User: Which surface of the target does this minibinder cover? The target is a bacterial Fido domain-containing protein, possibly just one domain of it.

Target: MTGEVDTVLANMAYRDGLYDKVATAIRDIAGRHLFQDGNKRTAQAIAEQMMKSNGGAAAPAQIRNVVDQVGQGGLKTVEEISKALKTAN

Starting binder: MKKSKKEKFEDPAEFMAELFLDVLESDEAKEVAKSEEALNEEYIREAARKYAKKYYEKYKKNYDNPPDPEVLFSAVYFAFKLLILFLR

The predicted pose of the binder on its target:
Amino acid sequence: MTGEVDTVLANMAYRDGLYDKVATAIRDIAGRHLFQDGNKRTAQAIAEQMMKSNGGAAAPAQIRNVVDQVGQGGLKTVEEISKALKTAN
Amino acid sequence: MKKSKKEKFEDPAEFMAELFLDVLESDEAKEVAKSEEALNEEYIREAARKYAKKYYEKYKKNYDNPPDPEVLFSAVYFAFKLLILFLR
């Protein structure tokens, strides 16, 4: 049961930098439906906390927009998601 | 915020977000993540089980349909490992 969580954590640890780590969490939680329910809200909460705690500039509204796109399949790769987080106003 | 048994239970997405935020902001969880014992996977799993059980007991007092215990444990374990990744 924790094997899926360990995989997400390994994916995040492999990436360098805040934005790529956050993008990986969004992809694996919201895009791949890690949990039974609340994947988009969970991904959003985690991303917001990681940005806030680590000095990231992505605003909550931008994070929500990115998470929604990922959950709908509009953004798929870590690179696409990270870029979307960085291009926010 | 007023206690509302039905409000918190009626939105599983809010429950999951609240769980993650509670663990990520918890002084207890942060001390676990910063400890030398955090390098021991068995220790972290045990700590996550204890925290998940405590949260589950609070949850079921306020809600009728608690999450699957395995999902709850996995979420807390994930949150602990996130703290370790970022706090060392």

Reply: A mostly helical, hydrophobic patch that includes the target's V5, L9, M12, I46 and M50, plus F35 in a loop, with charged D6, D37 and R41 alongside. The binder lays its first and fourth helices across it. Every structure and binding outcome here comes from computation rather than experiment. Each mutant is built on and compared with the reference, meaning the best design so far.

User: Is F20→L with L85→F harmful or helpful?

Reply: Neither, by the prediction, so the reference stays. In helix 1, L20 keeps target T42 and I46 but gives up F35. In helix 4, F85 rests against target A13 and K21, where leucine only grazed M12.

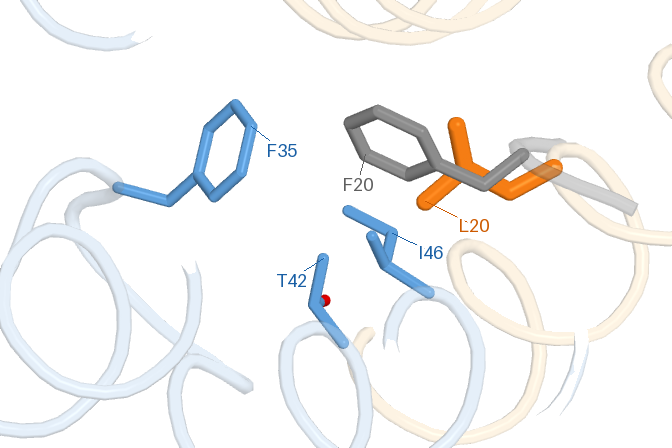
F20→L beside target F35, T42 and I46, with the old side chain gray, the new one orange and target residues blue. Here and below, any dashes link polar atoms that lie close in one sampled model; the discussion ignores those that don't recur across predictions.

User: Could A13→G with A75→L give the binder a tighter hold?

Reply: Yes, a tighter predicted hold, and this becomes the reference. Binder position 13 only skims the target either way. L75 meets target F35 as alanine did, perhaps offering the ring more hydrophobic surface, though neither substitution is tested alone. Binder F78 and F86 also gain contacts.

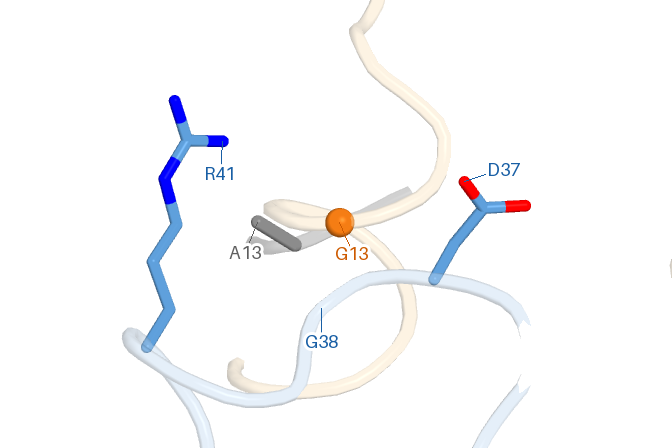
A13→G near target D37, G38 and R41.

User: M16→I with L87→N: good idea or bad idea for binding?

Reply: Bad idea; predicted binding drops. Binder position 16 trades target F35 for T42, while polar N87 loses leucine's contacts with target Q49 and M50. Either change may leave hydrophobic surface uncovered.

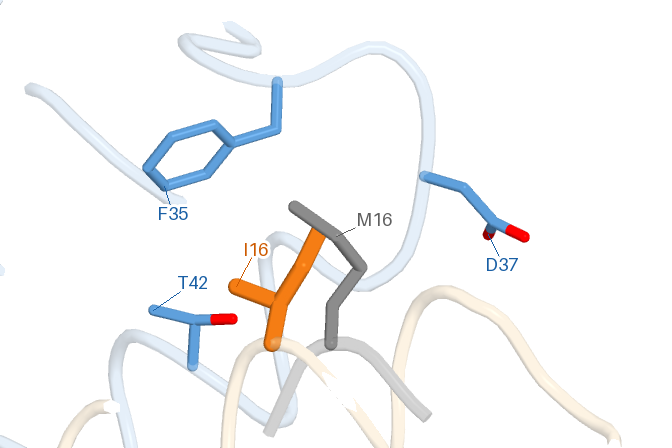
M16→I with target F35, D37 and T42.

User: Are F20→V, L21→R, P67→I and S74→Q harmful or helpful together?

Reply: Very helpful, the prediction says, and all four enter the reference. V20 keeps target I46. R21 merely brushes target A45 and E48, where leucine sat against A45 and Q49. Loop position 67 still has no stable contact, and position 74 remains marginal. Elsewhere, binder L24, E25 and L85 pick up target M50, Q49 and M12 respectively, while binder E14 loses its salt bridge to R41. The helices may settle differently, but the contacts don't readily explain so large a gain.

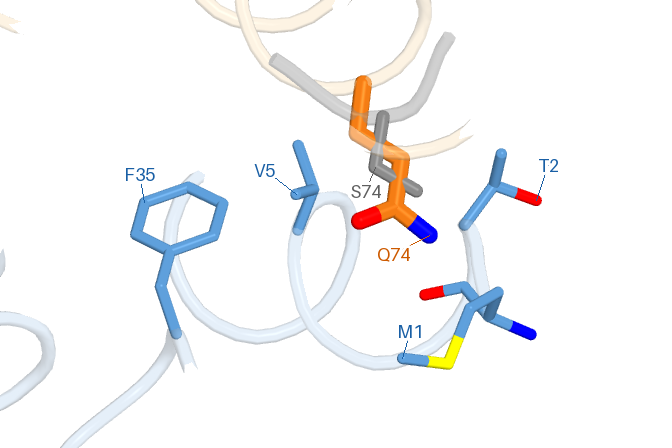
S74→Q with target M1, T2, V5 and F35.

User: Could E70→K with F78→L tighten the hold?

Reply: Yes, the modelled hold is tighter, and both carry forward. K70 loses a faint contact with target T2. L78 keeps target V5 and L9 but no longer reaches V8, I29 or I46, and binder V71 gains target F35. Leucine may fit more comfortably despite touching less, or the charge reversal may contribute.

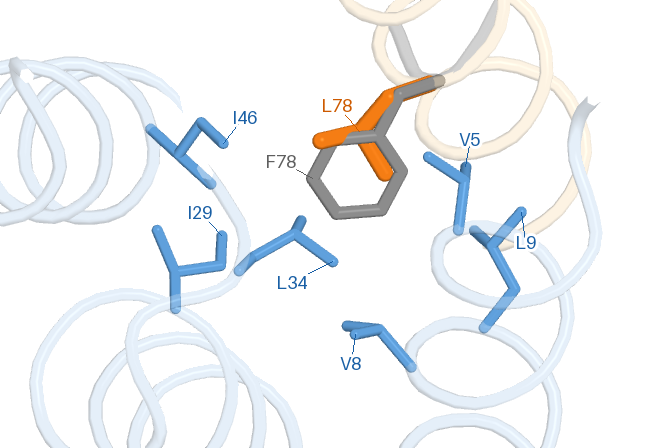
F78→L among target V5, V8, L9, I29, L34 and I46.

User: F73→W with L75→F: good idea or bad?

Reply: Bad; predicted binding falls sharply. W73 loses target T2. F75 extends beyond target F35 to G38 and T42, while binder M16 and V71 both lose F35, suggesting that the bigger ring displaces its neighbours.

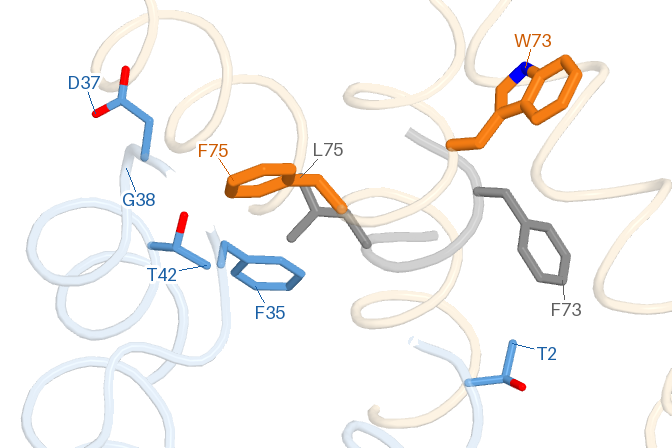
L75→F and F73→W with target T2, F35, D37, G38 and T42.

User: Is E14→D with R21→W harmful or helpful?

Reply: Neither, going by the prediction, so they aren't kept. D14 forms a salt bridge with target R41, which E14 hardly reached. In the current reference, R21 lies on target A45 and pairs with E48; tryptophan instead spreads over A45, E48, Q49 and K52. Broader contact may only compensate for the lost charge pair.

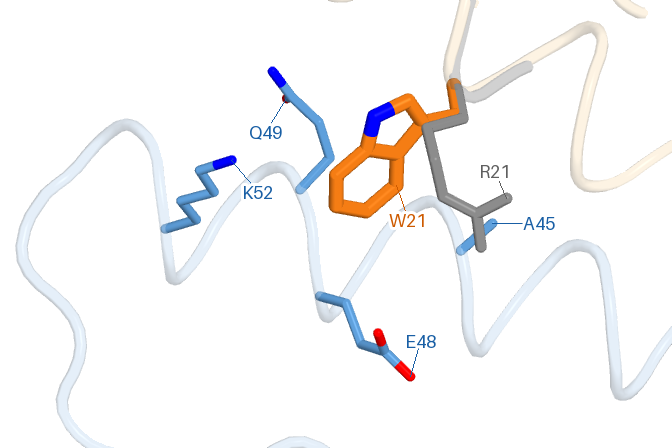
R21→W against target A45, E48, Q49 and K52.

User: Could A17→E with L85→A give a tighter hold?

Reply: No, a looser one is predicted. E17 lies against target R41 as alanine did, forming no salt bridge despite the opposite charge. A85 loses leucine's hydrophobic contacts with target M12 and A13, a plausible cost.

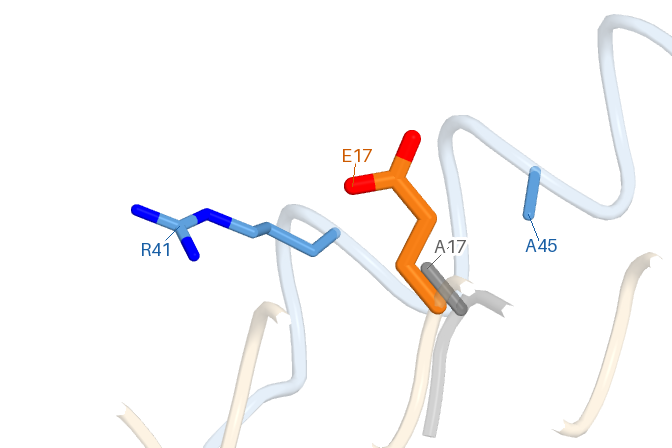
A17→E near target R41 and A45.

User: M16→K, R21→Q, L24→A and E25→Q: good idea or bad?

Reply: Bad, with a large drop in expected binding. K16 keeps target F35 and gains a salt bridge and backbone hydrogen bond to D37. However, Q21 loses the bridge to target E48, A24 loses M50, and Q25 slips back from Q49. The new polar bonds seem unable to offset this loosening along helix 1.

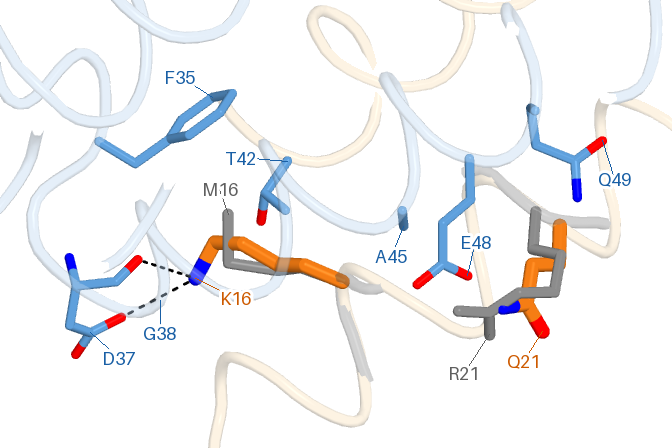
M16→K and R21→Q with target F35, D37, G38, T42, A45, E48 and Q49.

User: Is L78→F with L82→S harmful or helpful?

Reply: Harmful, as modelled. F78 reaches beyond target V5 and L9 to V8, M12, I29 and I46, but small, polar S82 gives up leucine's close fit against L9, M12 and I46. The restored ring apparently cannot replace it.

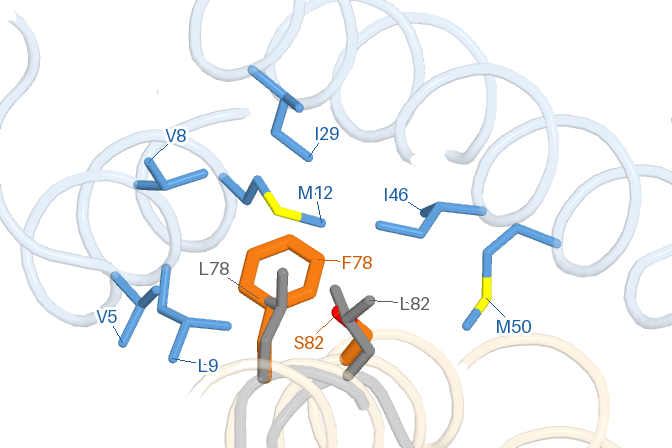
L78→F and L82→S among target V5, V8, L9, M12, I29, I46 and M50.

User: Could D11→E, A17→R and L78→Y strengthen the hold?

Reply: No, the predicted hold is far looser. In the binder's loop, E11 loses aspartate's salt bridge to target R41. R17 adds target A45 but puts a positive charge against R41. Y78 brings a hydroxyl among hydrophobic target V8, I29 and I46. Any of these could hurt.

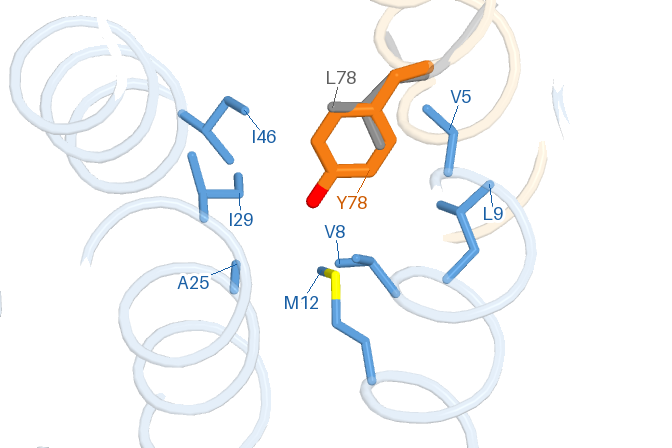
L78→Y among target V5, V8, L9, M12, A25, I29 and I46.

User: A17→T, R45→D and L85→F: good or bad for binding?

Reply: Bad; computed binding drops steeply. Binder R45, in helix 3, hydrogen-bonds to target T2 and pairs with D6; aspartate loses both and carries the same charge as D6. T17 only grazes target R41. F85 keeps target M12 and A13 and appears tolerated in the first mutant, so the other two are likelier causes.

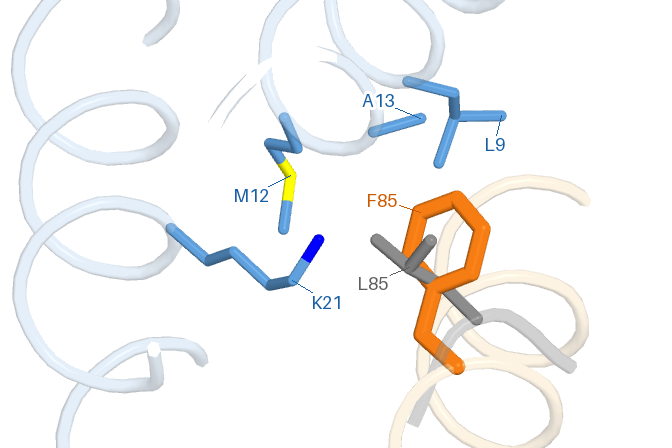
L85→F beside target L9, M12, A13 and K21.

User: Are E14→S, L24→A, L75→Y and L78→G harmful or helpful?

Reply: Very harmful in the prediction, which yields no reliable bound arrangement to inspect. Binder E14 is marginal in the reference, but L24 covers target Q49 and M50, L75 covers F35, and L78 covers V5 and L9. Replacing all three leucines probably disrupts too much packing, and glycine may also weaken the helix.

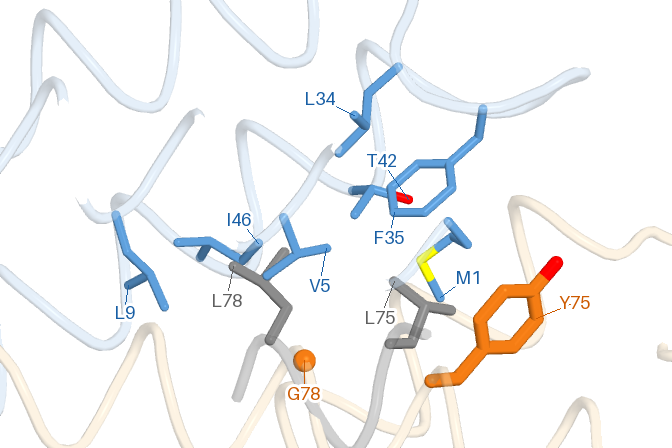
L78→G and L75→Y with target M1, V5, L9, L34, F35, T42 and I46.

User: Could K81→E with F86→I give a firmer hold?

Reply: No, a much weaker one is expected. E81 still leans on target L9. I86 retains only target M50, whereas phenylalanine also spans M12, L18 and K21. The ring's reach probably matters, though the charge reversal could share the blame.

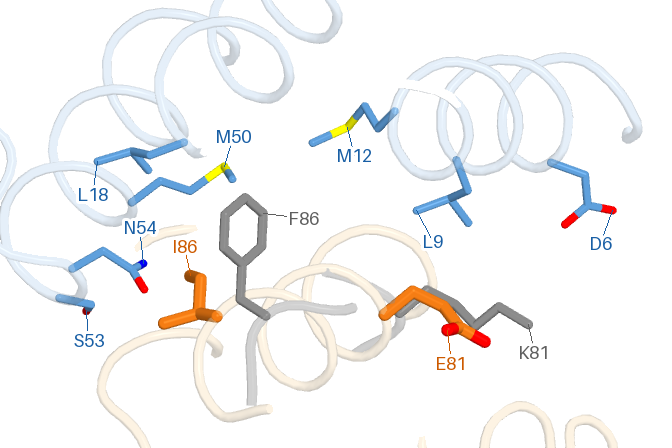
F86→I and K81→E with target D6, L9, M12, L18, M50, S53 and N54.

User: E14→L, V20→R, R21→Y and L78→W: good idea or bad?

Reply: Bad; predicted binding plunges, and the binder's placement becomes uncertain. Judging from the reference, R20 would bring charge to hydrophobic target I46, Y21 would forfeit the salt bridge to E48, and W78 might crowd V5 and L9. Binder position 14 has little contact to lose.

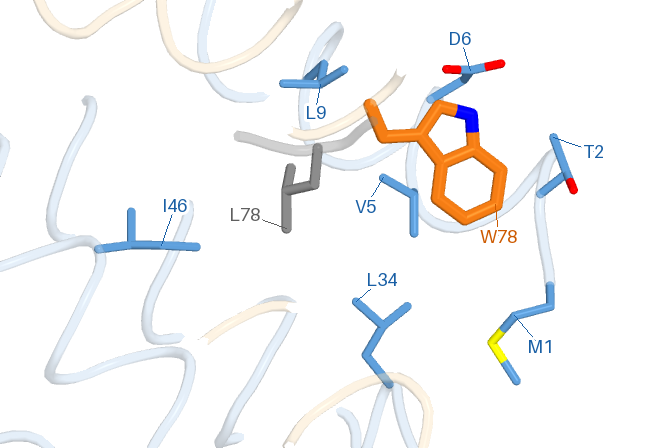
L78→W with target M1, T2, V5, D6, L9, L34 and I46.

User: Are L75→Q, K81→R, L82→A and F86→L harmful or helpful?

Reply: Severely harmful, by the prediction, with no trustworthy model of the complex. R81 preserves the charge beside target L9, but Q75 makes the partner of target F35 polar, and A82 and L86 shrink the side chains around target M12. Lost hydrophobic packing is a reasonable guess.

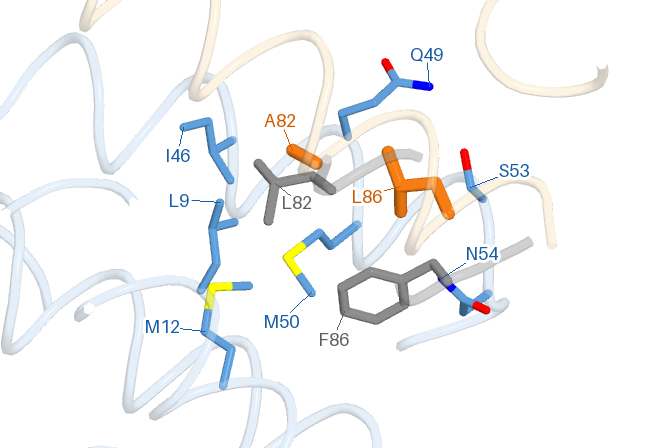
F86→L and L82→A with target L9, M12, I46, Q49, M50, S53 and N54.

User: Could A17→L with R21→Q tighten the hold?

Reply: No, the modelled hold is far looser. L17 keeps target R41 and adds A45, while Q21 withdraws from A45 and loses the E48 salt bridge. The R21→W mutant manages without that bridge, so reduced packing at 21 or extra bulk at 17 may matter more.

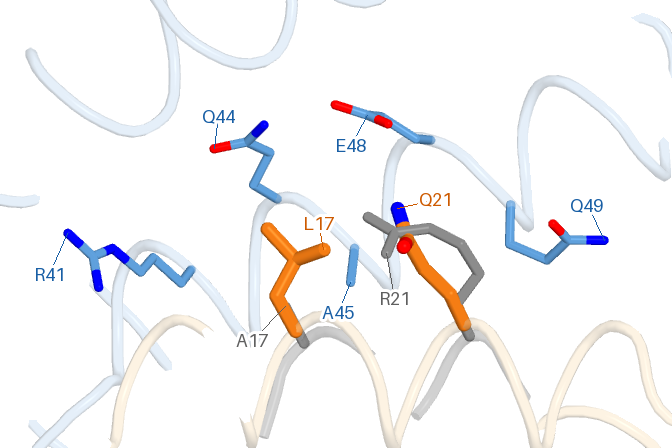
A17→L and R21→Q with target R41, Q44, A45, E48 and Q49.

User: P12→A, E25→T and L82→I: good idea or bad?

Reply: Good idea; predicted affinity rises, and this becomes the reference. A12 skims target D37 as proline did, and T25 keeps target Q49. I82 retains target M12 and I46 while exchanging L9 for M50, and binder L24 gains target I46. Isoleucine's shape may suit this patch, but its effect isn't isolated.

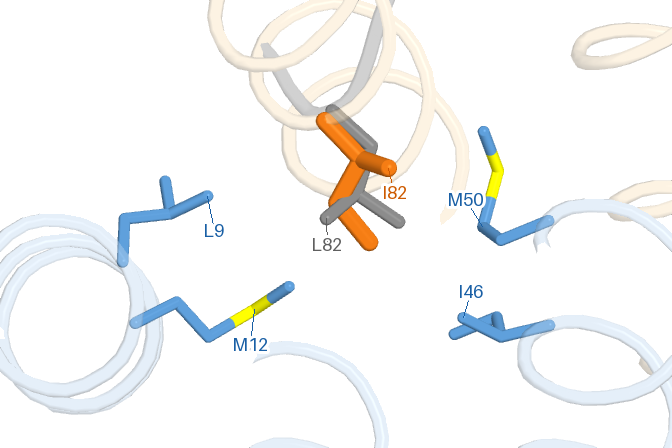
L82→I among target L9, M12, I46 and M50.

User: Which design is best overall?

Reply: That one, with a confidently modelled interface and far better predicted binding than the start. It carries P12→A, A13→G, F20→V, L21→R, E25→T, P67→I, E70→K, S74→Q, A75→L, F78→L and L82→I.

Final binder: MKKSKKEKFEDAGEFMAELVRDVLTSDEAKEVAKSEEALNEEYIREAARKYAKKYYEKYKKNYDNPIDPKVLFQLVYLAFKILILFLR

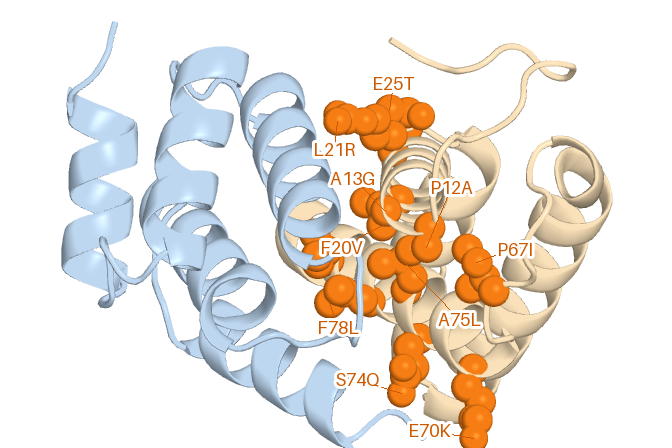
The final complex, with the target pale blue, the binder pale orange and side chains that differ from the start as orange spheres.

User: What does this target want from a binder?

Reply: The predictions favor a hydrophobic core of mostly moderate-sized side chains. On binder helix 4, that means L75 against target F35, L78 against V5 and L9, I82 against M12, I46 and M50, and L85 against M12 and A13. Rings serve at binder F86, reaching target L18, K21 and M50, and at F73 and Y77, near target T2. On helix 1, M16 covers target F35, small A17 sits against R41, and V20 and L24 meet I46.

Around that core, the favored design pairs binder D11 with target R41 and binder R21 with target E48, while binder R45, Q74 and Y77 hydrogen-bond to target T2, the M1 backbone and D6 respectively.

Because the substitutions come in groups, individual preferences are inferred. Still, the predictions argue against enlarging binder position 17, putting rings at 75 or 78, trimming 24, 82, 85 or 86, adding charge at 20, or reversing it at 45.